# Swaps at the interface of a nanobody and glycine cleavage system H protein

The target was the glycine cleavage system H protein from Carnobacteriaceae.

Target sequence: MTEKKRYYTEEHEWVEIIEGNTARVGITEHAQEQLGDIVFVDYTSDLQEVAVGDDIVTVESVKSVSDVYAPVSGTVTKQNEQLADAPETVNVSAMDQGWMIEMEISDPSELKHLMDEEAYQAFLAEEEA

Starting nanobody, numbered sequentially along the chain: QVQLVESGGGLVQAGGSLRLSCVVSGSDISRSLMGWYRQAPGKQRELVAAINSRGRTRYVDSVKGRFTISKDNAKKTVYLQMNSLKPEDTADYFCNLIEKSEDPLDVWGQGTQVTVSS

Folding the sequences together gives this model.
């Protein structure tokens, strides 16, 4: 989609606005590279209302067990059920088919605290320097 | 200090069964990702089976339906029941533990050899 708007966190989560306040959340290509082969994607129990920084998913890989945090507040409307049987989808398509939750953002002003694509790429370059 | 000790390997004829055990000391395995890996001569180490803190399991395709991973948190032991063994299963088998923490803990056992004769 030519008008998809993405925002990024320093914890390597992305938020993509699909339509209005409907968004998808996942982890970046950089994050999946650092994790290695993903073995399990486990959703937090009773995942409905979330605030910024809440645990939404635990990702377990051959290298580590890491939490994924809600980048914005809102109502979770979908979980990507494909990841239960095919967690490697995150490795091969982190920014597309590997989305983790879909949500309705309750406070769009929170997006102003996140990085756009250019800022995120600069952030990655500085961390590696 | 966390230590993992594998046992139960050996020589078995094709079609036979073995049960591997991995005893963990120095850690509470109830909150850990546990895995069995194997390495055949000249090959890279590969994941065979994993079990997480919630008891979910995953297997490499080549062992599905033949191998079962399980654990006993009270005994701090992880098992791999291997049935219908094939010569292709011949390898060193290693137990692995990963804990979520600010200092990631990724611990390996010394391995136990499984040899499947035709």
């Amino acid at each position: 989609m030519t008008e998809k708007k993405r925002y990024y966190t320093e914890e390597h989560e992305w938020v993509e606005i699909i339509e209005g306040n409907t968004a998808r959340v996942g982890i970046t290509e950089h994050a999946q590279e650092q994790l290695g082969d993903i073995v399990f994607v486990d959703y937090t129990s009773d995942l409905q209302e979330v605030a910024v920084g809440d645990d939404i998913v635990t990702v377990e890989s051959v290298k580590s067990v890491s939490d994924v945090y809600a980048p914005v507040s809102g109502t979770v409307t979908k979980q990507n059920e494909q990841l239960a049987d095919a967690p490697e989808t995150v490795n091969v398509s982190a920014m597309d088919q590997g989305w983790m939750i879909e949500m309705e953002i309750s406070d769009p002003s929170e997006l102003k605290h996140l990085m756009d694509e250019e800022a995120y790429q600069a952030f990655l370059a500085e961390e590696e320097a | 200090q966390v230590q993992l000790v594998e046992s139960g390997g050996g020589l078995v004829q094709a079609g036979g069964s073995l049960r591997l055990s991995c005893v963990v000391s120095g850690s509470d395995i109830s909150r850990s990702l546990m895995g069995w890996y194997r390495q055949a001569p000249g090959k890279q180490r590969e994941l065979v089976a994993a079990i997480n803190s919630r008891g979910r399991t995953r297997y490499v395709d080549s062992v599905k339906g033949r191998f079962t991973i399980s654990k006993d948190n009270a005994k701090k032991t992880v098992y791999l029941q291997m049935n219908s063994l094939k010569p292709e299963d011949t390898a060193d088998y290693f137990c692995n533990l990963i804990e979520k923490s600010e200092d990631p803990l990724d611990v390996w056992g010394q391995g136990t050899q499984v040899t499947v004769s035709s």

All structures and binding effects here were computed rather than measured, so they may be mistaken.

## The CDRs against target F40 and the E60 to D67 stretch

The first mutant swapped N to Q at position 52 in CDR2 and I to V at position 98 in CDR3, and predicted affinity decreased sharply. In the starting nanobody, N52 lay against target F40 and E60 and hydrogen-bonded to D42 and E60, while I98 rested along target V62 through V65. The mutant could not be placed reliably, leaving its contacts unknown. A longer amide may have misaligned the hydrogen bonds, or the smaller valine may have loosened the packing.

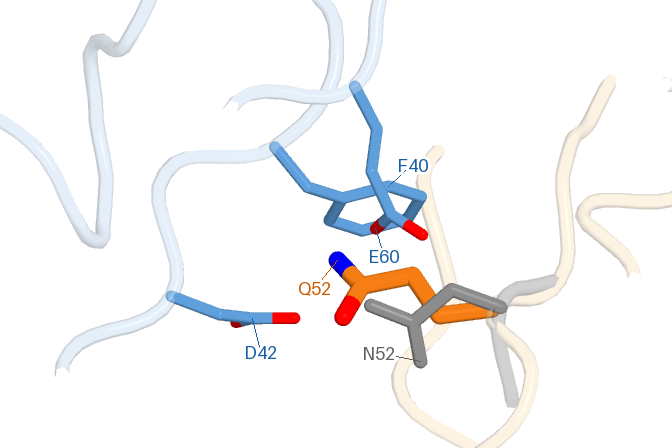
N to Q at position 52, overlaid on the earlier pose, with the old side chain in gray, the new one in orange, and target F40, D42 and E60 in blue. Dashes in these pictures mark polar contacts in a single prediction; the discussion ignores those that don't recur across predictions.

Swapping L to I at position 33 in CDR1 and I to F at position 98 also brought a large decrease in predicted affinity. Binder L33 had touched target F40, E60 and V65, and no dependable complex emerged after the swaps. Both positions stayed hydrophobic, which suggests a problem of shape: isoleucine branches closer to the backbone than leucine, and phenylalanine needs room for a rigid ring.

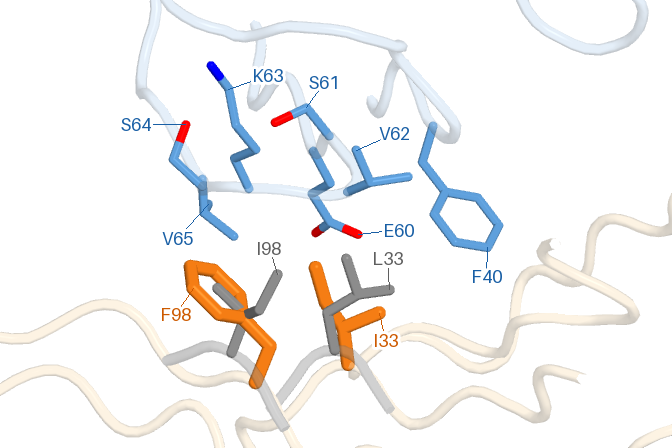
L to I at position 33 and I to F at position 98, with target F40 and E60 through V65.

With R to T at position 56 in CDR2 and K to A at position 100 in CDR3, predicted affinity fell steeply. Binder R56 had leaned on target F40, hydrogen-bonded to the backbone of V41 and A84, and formed a salt bridge with D42. Binder K100 had touched target V65 and paired with D67. The new arrangement was uncertain, but short, neutral side chains could preserve neither salt bridge, and either loss might have mattered.

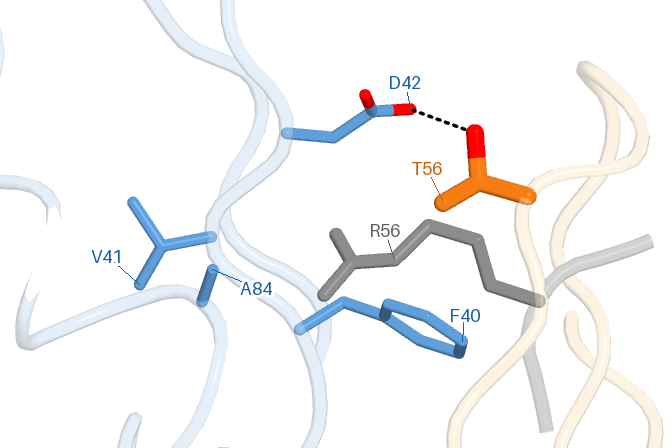
R to T at position 56, with target F40, V41, D42 and A84.

Next came L to Y at position 33 and T to V at position 57 in CDR2, which greatly decreased predicted affinity. Binder T57 had only grazed target F40, so suspicion falls more naturally on position 33, where tyrosine had to fit a ring and a hydroxyl among target F40, E60 and V65. There was no trustworthy structure to check this against. The starting nanobody remained the working design.

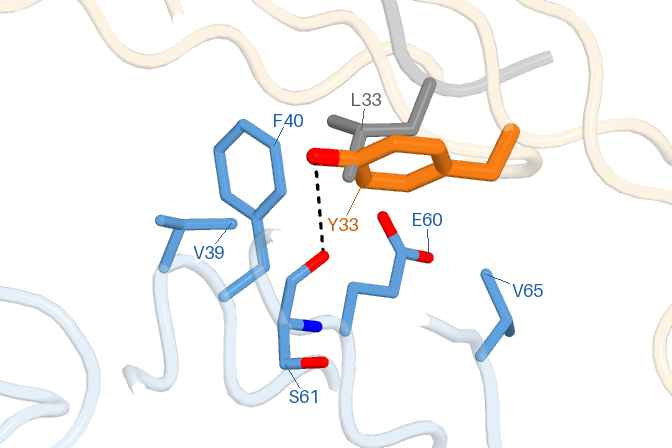
L to Y at position 33, with target V39, F40, E60, S61 and V65.

## The contacts at target Y43 and the V62 loop

A single swap, R to K at position 54 in CDR2, increased predicted affinity. Like arginine, lysine lay against target D42 and hydrogen-bonded to the backbone of Y43, keeping a positive charge near an acidic residue. The unchanged contacts did not explain the gain. This mutant became the working design.

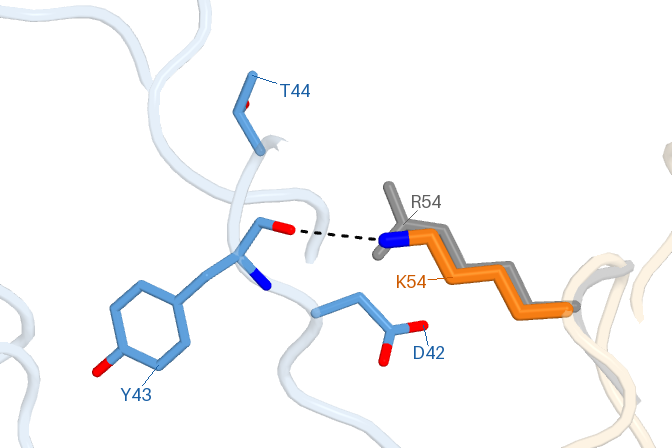
R to K at position 54, with target D42, Y43 and T44.

Pairing I to K at position 98 with P to L at position 104, both in CDR3, raised predicted affinity further. Binder K98 kept isoleucine's contacts with target V62, K63 and S64 and added a hydrogen bond to the V62 backbone. Lysine can do both jobs because its long carbon chain ends in a hydrogen-bond donor. Binder L104 reached target S64, whereas proline had made no lasting contact, and framework L47 gained contact with target V62. Either swap could have driven the increase, and both were carried forward.

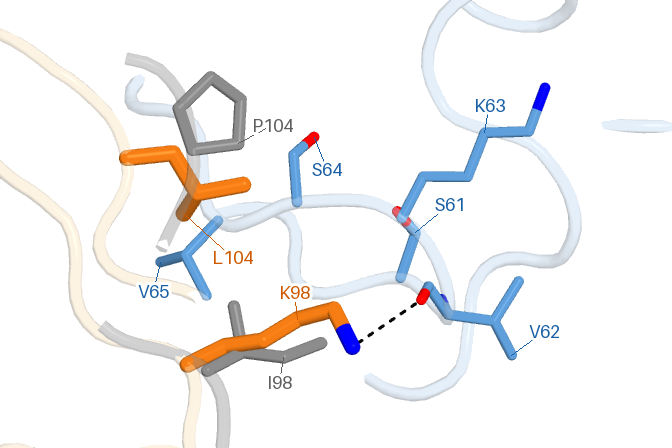
I to K at position 98 and P to L at position 104, along target S61 through V65.

The next mutant combined N to Y at position 52, K to Q at position 98, K to H at position 100 and L to Y at position 104. Predicted affinity dropped far below that of the working design, and the binding geometry was unresolved. Tyrosine probably could not reproduce the bonds from binder N52 to target D42 and E60, and mostly neutral histidine would be a poorer partner for target D67. The newly gained contacts at target V62 and S64 were also at risk.

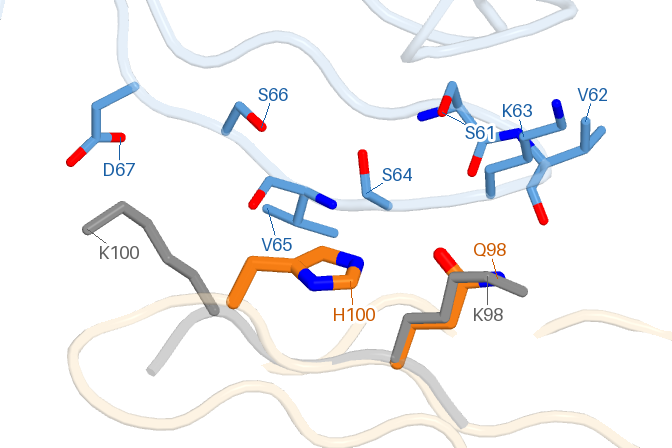
K to Q at position 98 and K to H at position 100, overlaid on the earlier pose beside target S61 through D67.

## Around target V39, F40 and V65

Changing A to Y at position 50 and T to F at position 57, both in CDR2, cut predicted affinity heavily. Binder A50 had sat against target F40, with T57 just brushing the same residue. The model found no convincing fit for the mutant. Adding aromatic rings in place of these small side chains may have crowded the surface that received F40.

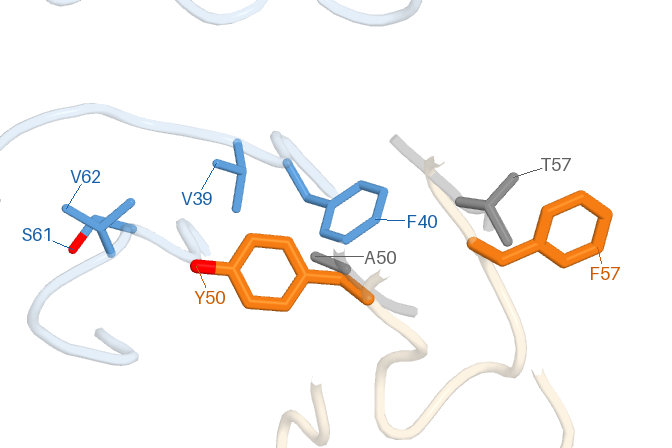
A to Y at position 50 and T to F at position 57, with target V39, F40, S61 and V62.

On its own, N to R at position 52 caused a large decrease in predicted affinity. Arginine might seem a natural partner for target D42 and E60, yet it yielded no reliable complex. The compact asparagine had bonded to both acids while lying against target F40, so size and hydrogen-bond geometry probably mattered more here than complementary charge.

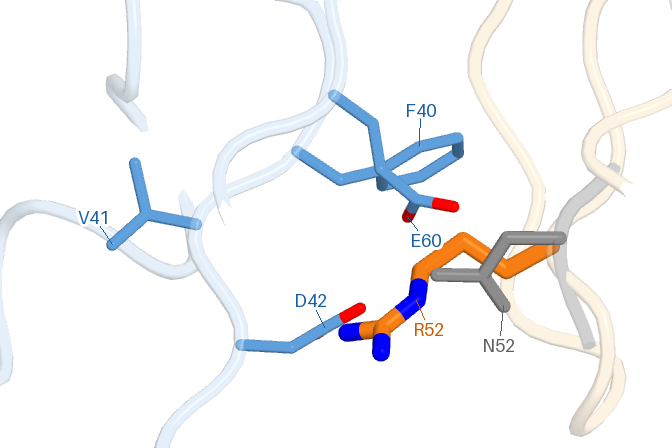
N to R at position 52, overlaid on the earlier pose near target F40, V41, D42 and E60.

Another mutant carried L to F at position 33, G to D at position 55, E to Q at position 99 and K to L at position 100, and its predicted affinity increased. Binder F33 retained leucine's contacts with target F40, E60 and V65 and extended to V39 and S61, as a broad ring might on a largely hydrophobic patch. Binder L100 gave up the salt bridge to target D67 and lay against V65 and S66.

Binder K98 and L104 also picked up target V65, while binder A50 eased away from target F40. Neither D55 in CDR2 nor Q99 in CDR3 touched the target consistently. Fuller nonpolar coverage around target V65 is a plausible explanation, although no swap was isolated. All four entered the working design.

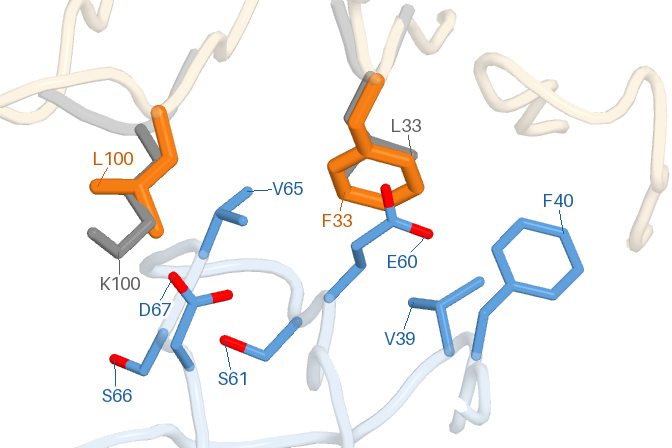
L to F at position 33 and K to L at position 100, with target V39, F40, E60, S61 and V65 through D67.

After N to A at position 52 and D to E at position 106 in CDR3, predicted affinity was much lower. Binder D106 had only skimmed target K63, and its replacement kept the charge. The mutant's placement was uncertain, but the likelier cause was alanine, whose side chain cannot hydrogen-bond to target D42 or E60.

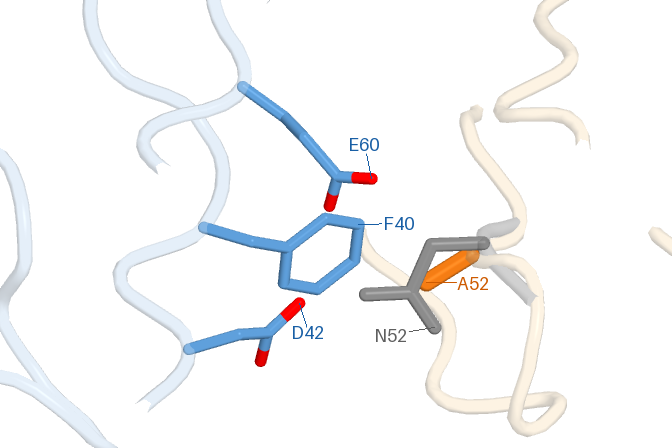
N to A at position 52, overlaid on the earlier pose near target F40, D42 and E60.

The lone swap of A to R at position 50 decreased predicted affinity drastically. In the working design, A50 made only glancing contact with target V39 and F40, and with arginine there was no credible arrangement. As with the earlier tyrosine, bulk may have been the obstacle, here compounded by a charge beside nonpolar residues. Light contact need not mean spare room.

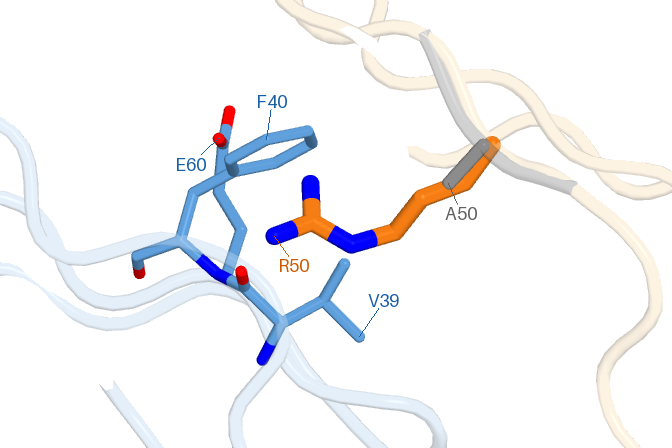
A to R at position 50, overlaid on the earlier pose near target V39, F40 and E60.

## The polar contacts of CDR2 and their neighbours

Combining N to S at position 52 with R to I at position 56 sent predicted affinity down sharply. Both original binder residues had engaged target F40 and D42. The new contacts could not be established, but serine has less reach than asparagine, and isoleucine offers neither a charge nor a side-chain donor. The polar network around target D42 probably suffered.

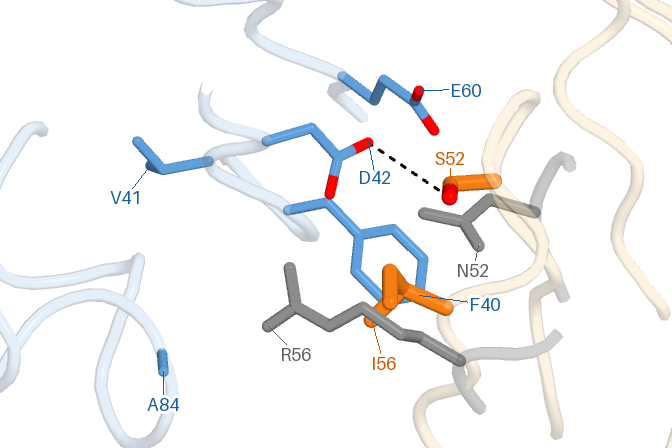
N to S at position 52 and R to I at position 56, with target F40, V41, D42, E60 and A84.

Swaps of F to R at position 33 and K to M at position 54 produced a steep decrease in predicted affinity, with no well-defined complex. Arginine might have paired with target E60, but it also brought charge to where the binder's ring had covered target V39, F40 and V65. Methionine, meanwhile, lacked the amine that presumably linked binder K54 to the target Y43 backbone.

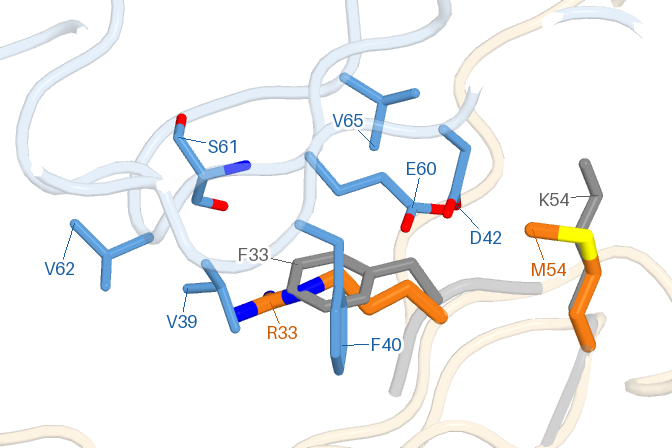
F to R at position 33 and K to M at position 54, overlaid on the earlier pose near target V39, F40, D42, E60 and V65.

For R to Y at position 56 together with K to A at position 98, the decrease in predicted affinity was again large. The mutant had no reliable orientation on the target. Tyrosine could in principle lie against target F40 but could not replace the salt bridge to D42, and alanine would probably surrender much of the packing along target K63 through V65.

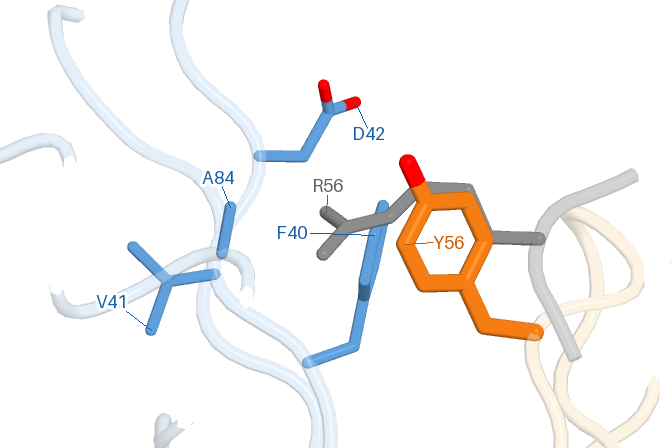
R to Y at position 56, with target F40, V41, D42 and A84.

A further mutant brought together F to Y at position 33, N to D at position 52, R to K at position 56 and T to F at position 57. Predicted affinity decreased greatly, and no contacts could be assigned with confidence. Several of these swaps look conservative, but aspartate would put a negative charge beside target D42 and E60, and lysine lacks arginine's broad spread of donors. Tyrosine's hydroxyl may also have been awkward to bury, though neither mutant containing Y33 tested it alone.

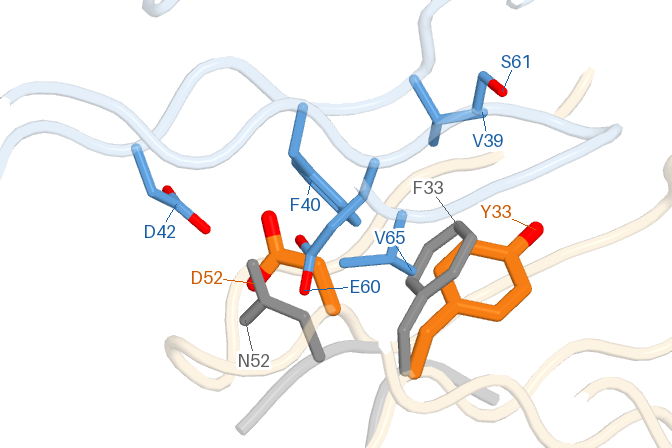
F to Y at position 33 and N to D at position 52, overlaid on the earlier pose near target V39, F40, D42, E60 and V65.

Swapping R to T at position 58 in CDR2 and L to A at position 100 lowered predicted affinity by a wide margin. Here the modelled complex was clear enough to compare. Binder T58 still touched target V39 and F40 but lost arginine's hydrogen bonds to the backbone of V39, A84 and D85, along with its contact with P87. Binder A100 merely brushed target V65 and D67, where leucine had packed against V65 and S66.

Elsewhere, binder Y37 and K98 gained hydrogen bonds to the backbone of target V62 and K63, respectively, while binder F33, Y37 and L47 lost packing against target S61, V62 and V39, in that order. The new bonds apparently could not make up for the shortened side chains, and the working design stayed as it was.

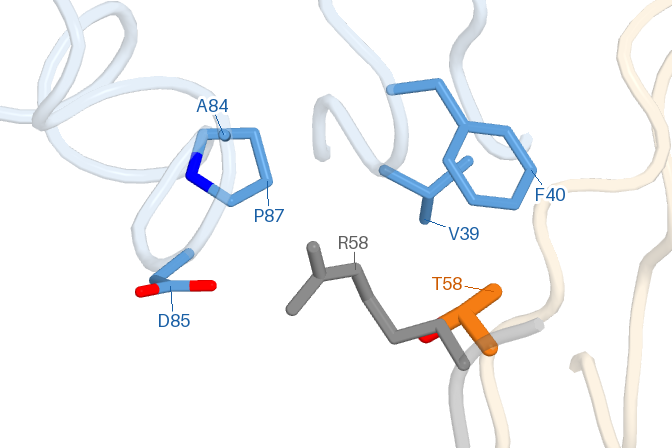
R to T at position 58, with target V39, F40, A84, D85 and P87.

## The whole interface

The best design overall carried L to F at position 33, R to K at position 54, G to D at position 55, I to K at position 98, E to Q at position 99, K to L at position 100 and P to L at position 104. Its predicted affinity was far higher than the starting nanobody's, and its interface was modelled with confidence.

Final sequence: QVQLVESGGGLVQAGGSLRLSCVVSGSDISRSFMGWYRQAPGKQRELVAAINSKDRTRYVDSVKGRFTISKDNAKKTVYLQMNSLKPEDTADYFCNLKQLSEDLLDVWGQGTQVTVSS

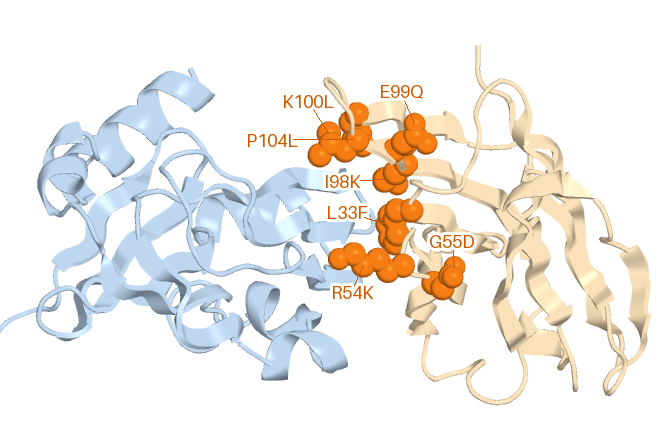
The whole final complex, with the target in pale blue, the binder in pale orange and side chains that differ from the start as orange spheres.

The predictions favored a binder that covered target V39, F40 and V65 with nonpolar side chains. In the best combination, this meant phenylalanine at binder position 33 and leucines at 100 and 104, with framework Y37 and L47 against target V62. Lysine at 98 supplied both packing and a backbone hydrogen bond, and the salt bridge to target D67 was dispensable in that setting.

In CDR2, the predictions favored a small residue at 50, asparagine at 52 to bridge target D42 and E60, lysine over arginine at 54, and arginines at 56 and 58 to lie against target F40 while bonding to the target backbone. The clearest swaps to avoid were arginine at 50 or 52, each tested alone. Combined swaps also argued, less directly, against other replacements of binder N52 or R56, tyrosine or arginine at 33, and shorter side chains at 58, 98 or 100.